User: The target is the phosphohistidine phosphatase SixA from Mergibacter septicus: MKIIIMRHGKAVTFSHKDAARTLSEEGIQQAKNQAIYLQQQGIIPHYILVSPYTRTQQTVEYLTQTADFQPSPIIEITADLTPYGDPQVLVDYLYALSTKGIQTILLISHLPLVEYLASSLGVNNYIGFSTATLAILDWNGDPNESAKLIEVKHAN

The starting design is a 94-residue minibinder: MLSREEFLELLKELADRVAEADRNGDADLADFRDDFEELYENLSHPETQKYMSDFQRDHFLYFAELFIEGDGSVDIEDLLERLGFLIHVFENYQ

Predicted structure:
């Protein structure tokens, strides 16, 4: 299983509530850059898990509008990918998806959860997740075995 | 030893200062190192550890160490999101 952990693109700093902060123009371009990168690498997510916050929703929108992923990915919105999610719940869900034959999964989330998830998958190195940074992991789907960090791709 | 309410006020004041610096477009992240040393000291105190899991606390302290040491990969939205997490944790503790 290929697991791609991605932080949302850069957001505006002001909104009436944090969950409603939208992507800045830079954040939109970051999402487009990462879409182009994934497409150039031939990486096609079949499944996308995304946080319900506006900035993560917009990140997936620009990603999928820019990259022509075929077949179209299944996109699932989950509160488990908010900043406050439990990374072990996500690891358990990734295992379940692995047993269903899902081979490439993109997760779009926030700090600090993107770091917690990578750590819970057994990645011991600090990944410095800047906005729209993606980390590509290879995991055999065994909850008792660590994923391997393959690549970190920054959007800027 | 700061109470939950005192520490929460400290966090909110710091987050407001960081956000204002970002809006003004003249933020020097080094200006916030001393503030993060204060956060590190408070979160290392046994009383504040009852509000966070060991996992959450250790990851924040690791980030704070990198920021205090001058790791150049940290930007201002990193500070804002991590402060927002702490504020949420301390607001919702029962």
């Amino acid at each position: 299983m290929k697991i791609i952990i991605m932080r949302h693109g850069k957001a505006v700093t002001f909104s009436h509530k944090d969950a409603a902060r939208t992507l800045s123009e830079e954040g939109i371009q970051q999402a487009k850059n990462q879409a182009i990168y994934l497409q150039q690498q031939g990486i096609i997510p079949h499944y996308i898990l995304v946080s319900p916050y506006t900035r993560t929703q917009q990140t997936v929108e620009y990603l999928t509008q820019t990259a022509d992923f075929q077949p179209s990915p299944i996109i699932e919105i989950t509160a488990d990918l908010t900043p406050y999610g439990d990374p072990q719940v996500l690891v358990d869900y990734l295992y379940a998806l692995s047993t269903k034959g899902i081979q490439t999964i993109l997760l779009i989330s926030h700090l600090p959860l993107v770091e917690y998830l990578a750590s819970s998958l057994g990645v011991n190195n600090y990944i410095g997740f800047s906005t729209a940074t993606l980390a590509i992991l290879d995991w055999n789907g065994d909850p008792n075995e660590s994923a391997k960090l393959i690549e970190v791709k920054h959007a800027n | 030893m700061l109470s939950r309410e005192e520490f929460l006020e400290l966090l909110k004041e710091l987050a407001d200062r960081v956000a204002e610096a970002d809006r003004n477009g003249d933020a020097d992240l080094a200006d916030f190192r001393d503030d993060f040393e204060e956060l590190y000291e408070n979160l290392s105190h046994p009383e504040t550890q009852k509000y966070m899991s060991d996992f959450q606390r250790d990851h924040f302290l690791y980030f704070a160490e990198l920021f205090i040491e001058g790791d150049g990969s940290v930007d201002i939205e990193d500070l804002l999101e991590r402060l927002g997490f702490l504020i949420h944790v301390f607001e919702n503790y029962q």

Where does it sit?

Advisor: All structures and binding outcomes here are computed, not measured. The binder's fifth helix faces a basic pocket, where its Glu77, Asp78 and Glu81 form salt bridges among target Arg7, Arg21 and Arg55. Binder Arg82 pairs with target Glu115, and binder Phe85 and His88 rest against target Tyr84. The fourth helix covers target Tyr116, Ser119 and Tyr126.

User: What does the first trial, A19I+L66R, do?

Advisor: It is predicted to bind far better and becomes the incumbent, the design that further edits build on. Binder Ile19 reaches target Phe14, where alanine had no steady contact. Binder Arg66 keeps leucine's packing against target Tyr126 and adds a hydrogen bond to it. Either edit could help, and this trial cannot separate them.

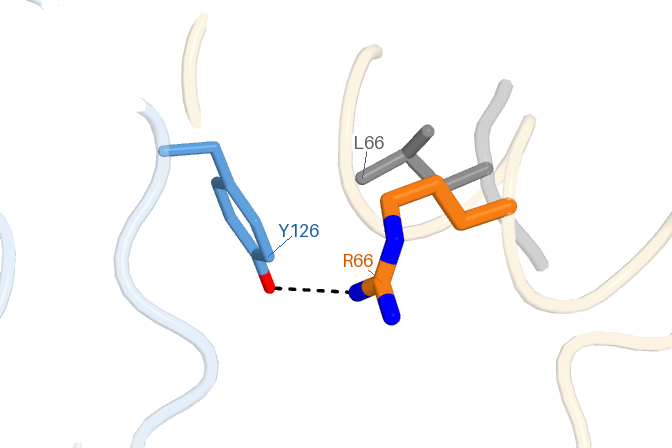
L66R beside target Tyr126, with the old side chain gray, the new one orange and target residues blue. These views use one predicted model apiece and draw its polar contacts as dashes; the discussion ignores those that don't recur across predictions.

User: What about E13D?

Advisor: It underperforms badly in silico. Neither side chain at binder position 13 steadily touches the target, but binder Ile19 loses target Phe14. Aspartate favors helices less than glutamate does, so it may unsettle the first helix.

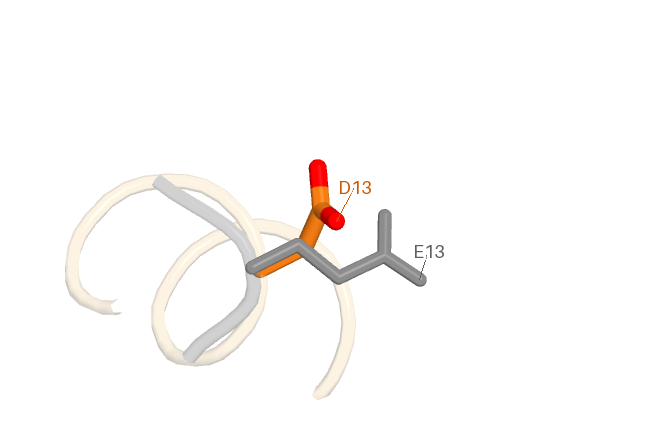
E13D, with no target residue near enough to draw.

User: And F63Q+E81L?

Advisor: Predicted binding is far weaker, and the variant cannot be placed reliably. Binder Phe63 had no steady target contact, whereas Glu81 paired with target Arg7 and Arg55 and hydrogen-bonded to target His8 and His110. Leucine can do neither, a likely cause, though F63Q may contribute.

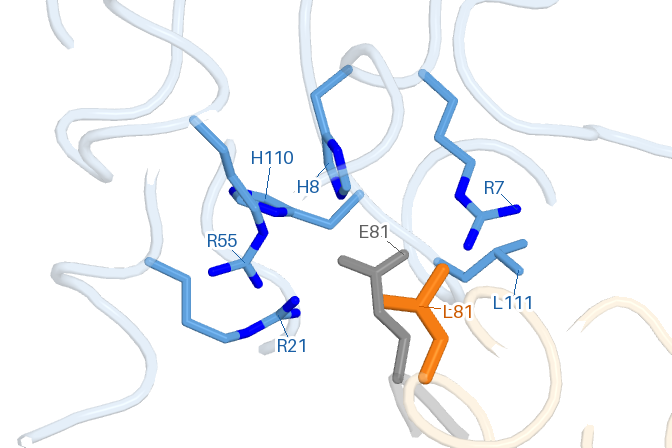
E81L laid onto the earlier pose, with target Arg7, His8, Arg21, Arg55, His110 and Leu111.

User: How does D22E+E81V fare?

Advisor: The pair is predicted to be strongly deleterious, again without a trustworthy pose. Binder Asp22 had hydrogen-bonded to target Thr13, and lengthening it might disturb that. Losing binder Glu81 is common to this trial and the previous one, suggesting that the basic pocket needs its carboxylate.

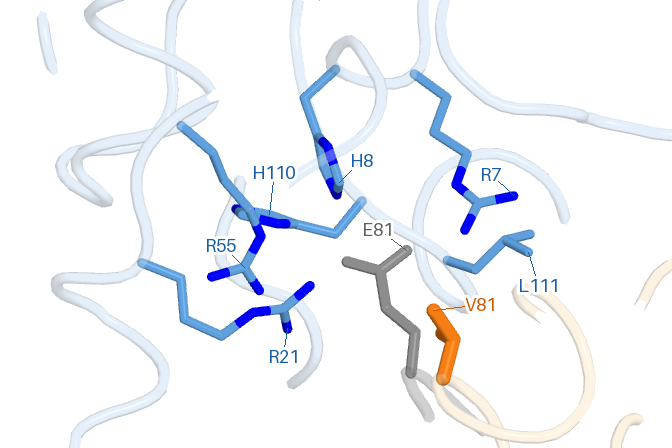
E81V among target Arg7, His8, Arg21, Arg55, His110 and Leu111.

User: What happens with I19M+D75W?

Advisor: It is predicted to bind worse. Binder Met19 lacks isoleucine's contact with target Phe14, while Trp75, replacing a loop aspartate with no steady partner, only grazes target Ser130. The added bulk apparently offers little in return for the lost packing.

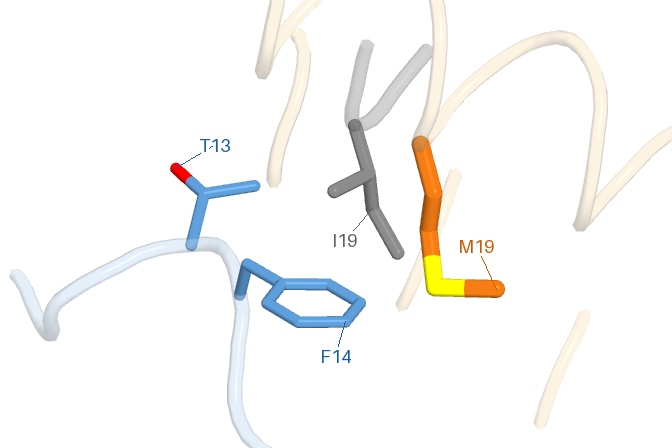
I19M near target Thr13 and Phe14.

User: And H59F?

Advisor: This edit is predicted to bind much more weakly. Binder His59 lay against target Glu115 and Tyr116 and hydrogen-bonded to target Ser119. Phenylalanine touches the same residues but cannot form that bond, so the spot seems to prefer a polar ring. The binder's first helix also loses packing against target Thr13 and Phe14.

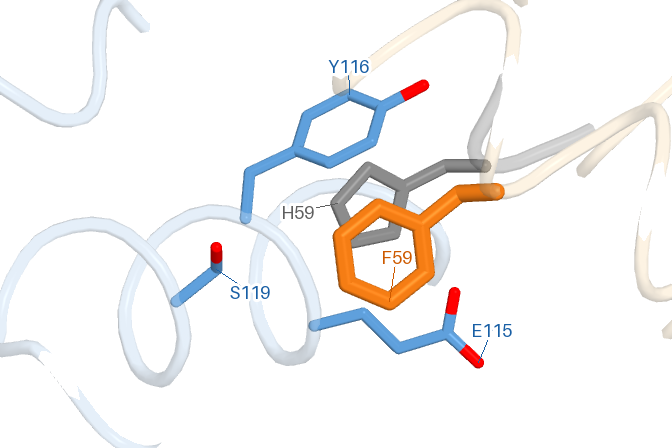
H59F with target Glu115, Tyr116 and Ser119.

User: What comes of Y62V+R66M?

Advisor: In silico, it underperforms by a wide margin. Binder Tyr62 rested against target Tyr126, which the shorter valine hardly reaches. Binder Met66 still touches that ring but lacks arginine's hydrogen bond. Poorer coverage of the target tyrosine may explain the drop.

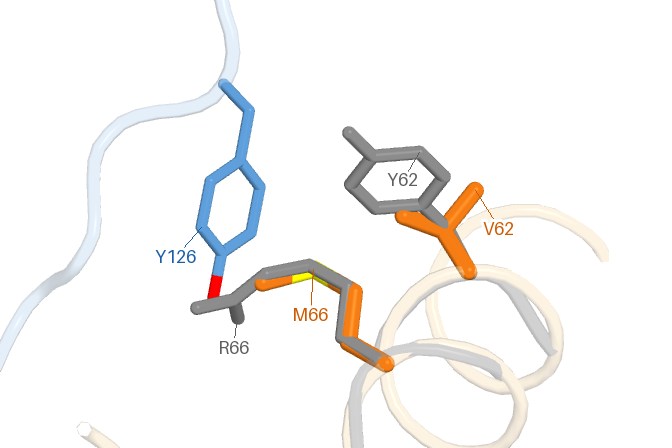
Y62V and R66M around target Tyr126.

User: How about F55Y+G84L?

Advisor: It is predicted to bind more tightly and becomes the incumbent. Binder Gly84 only brushed target Tyr84, whereas leucine extends to target Asp18. Binder Tyr55 stays against target Tyr116 but leaves Ser119. Nearby, binder Glu81 gains a salt bridge to target Arg21. Leucine may fill space and steady the helix, though neither edit is tested alone.

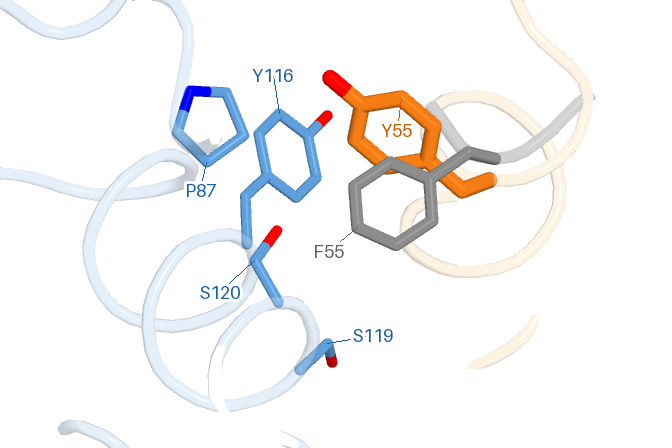
F55Y with target Pro87, Tyr116, Ser119 and Ser120.

User: What does D75V+R82E do?

Advisor: It is predicted to bind far worse. In the incumbent, binder Asp75 pairs with target Lys10 and binder Arg82 with target Glu115. These salt bridges vanish, and binder Glu82 scarcely meets target Leu111. Placing an acid near target Glu115 may also add repulsion.

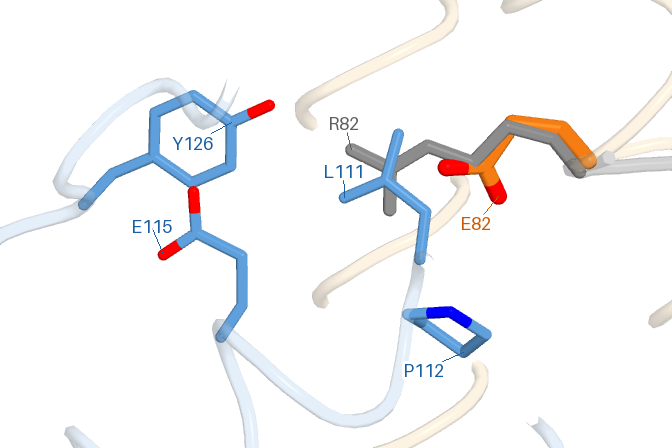
R82E with target Leu111, Pro112, Glu115 and Tyr126.

User: And L84K+F85A?

Advisor: The predicted effect is strongly deleterious. Binder Phe85 spanned target Pro83, Tyr84, Pro112 and Tyr116, of which alanine retains only Pro112. Binder Lys84 adds a salt bridge to target Asp18 but brings its positive charge close to target Arg21. Lost ring packing, repulsion or both probably outweigh the new pairing.

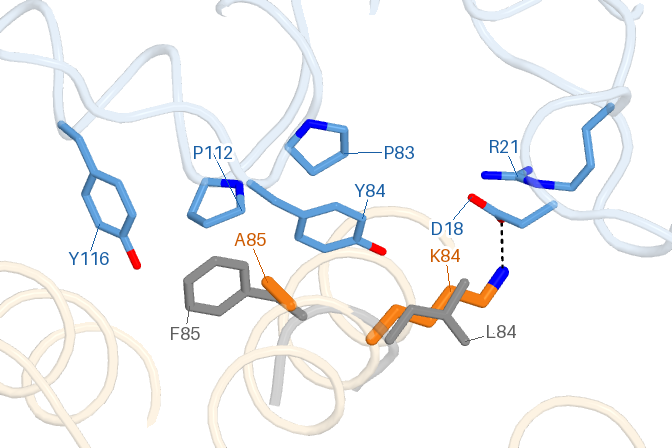
L84K and F85A with target Asp18, Arg21, Pro83, Tyr84, Pro112 and Tyr116.

User: What about R66L?

Advisor: The reversion is predicted to be neutral, and the incumbent keeps Arg66. By now that arginine lies against target Tyr126 without a hydrogen bond, and leucine does likewise. This hints that A19I mattered more in the first trial, although the background has since changed.

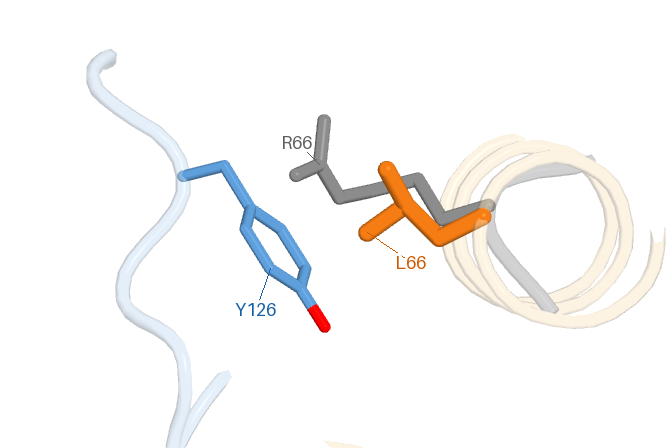
R66L beside target Tyr126.

User: How does R82Y do?

Advisor: Binding is predicted to be much weaker. Binder Tyr82 touches target Leu111 and Pro112 but cannot replace arginine's salt bridge to target Glu115. Together with the trial containing R82E, this suggests that positive charge matters more here than extra packing.

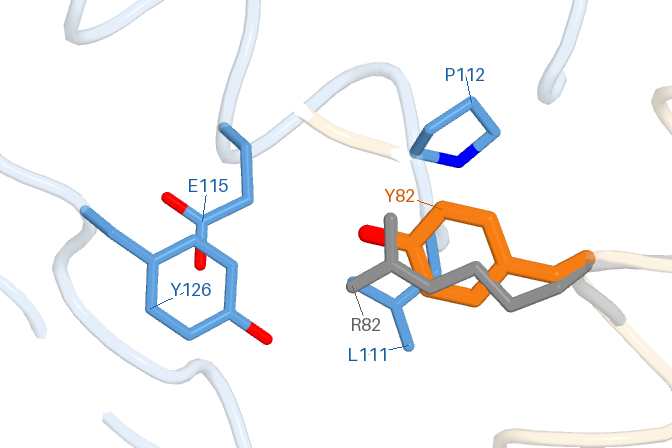
R82Y with target Leu111, Pro112, Glu115 and Tyr126.

User: And S53L?

Advisor: It outperforms the incumbent in silico and takes its place. Neither serine nor leucine at this binder loop position steadily contacts the target, so the contacts do not explain the gain.

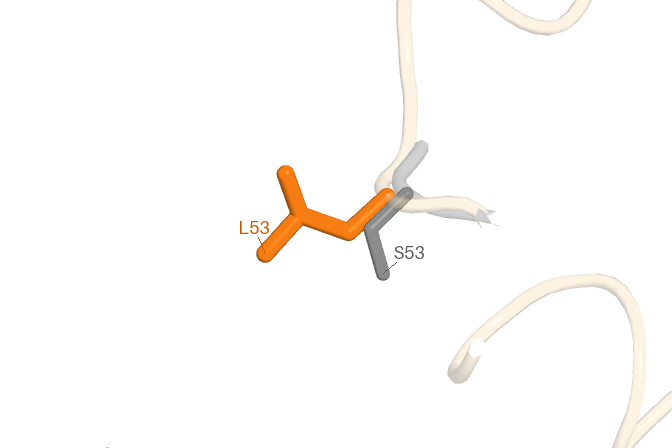
S53L, with no target residue near enough to draw.

User: What happens with D78Q+L80Y?

Advisor: This pair is predicted to bind worse. Binder Gln78 stays against target Leu111 but loses aspartate's salt bridge to target Arg7, and binder Asp75 switches to that arginine from target Lys10. Binder Tyr80 merely skims target Asp18, while the incumbent's leucine has no steady contact. The missing charge is a plausible cause.

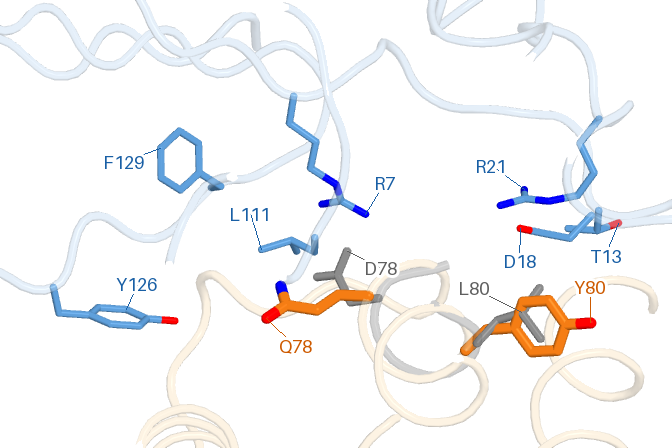
D78Q and L80Y with target residues including Arg7, Asp18 and Leu111.

User: And Y55W+Q56I?

Advisor: It underperforms heavily in silico, with no dependable pose. Binder Tyr55 lay against target Pro87 and Tyr116, and binder Gln56 also met that tyrosine. Tryptophan may be too bulky, or branched isoleucine may fit poorly, but there are no new contacts to judge by.

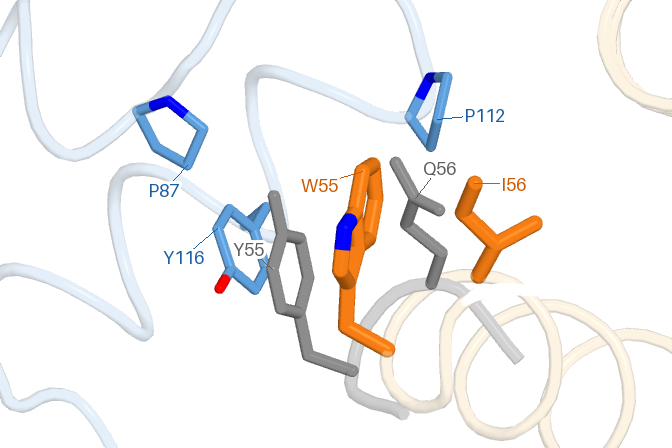
Y55W and Q56I with target Pro87, Pro112 and Tyr116.

User: Which design stands best overall?

Advisor: The one carrying A19I+S53L+F55Y+L66R+G84L, which has a confidently modelled interface and is predicted to bind far better than the start.

Its sequence is: MLSREEFLELLKELADRVIEADRNGDADLADFRDDFEELYENLSHPETQKYMLDYQRDHFLYFAERFIEGDGSVDIEDLLERLLFLIHVFENYQ

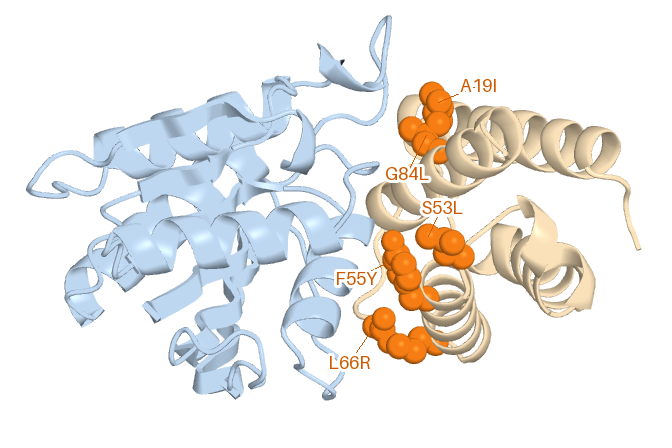
The final complex, with the target pale blue, the binder pale orange and side chains changed from the start as orange spheres.

User: What does this target want from a binder?

Advisor: The predictions favor acids facing the basic pocket: binder Glu81 among target Arg7, Arg21 and Arg55, supported by binder Asp75, Glu77 and Asp78. They also favor positive Arg82 on the binder opposite target Glu115, and binder His59 hydrogen-bonding to target Ser119.

Around these, they favor close packing: binder Phe85 on the patch around target Pro112, binder Tyr55 and Gln56 on target Tyr116, binder Tyr62 on target Tyr126, binder Ile19 on target Phe14, and binder Leu84 by target Asp18. The evidence for these residues and for the acids comes from paired edits, so individual credit is uncertain. Binder position 66 accepts arginine or leucine, and binder Glu13 and Leu53 are preferred despite lacking steady target contacts.

The predictions disfavor neutralizing the acids, shrinking the aromatic contacts, and trading the polar interactions at binder positions 59 and 82 for ring packing alone.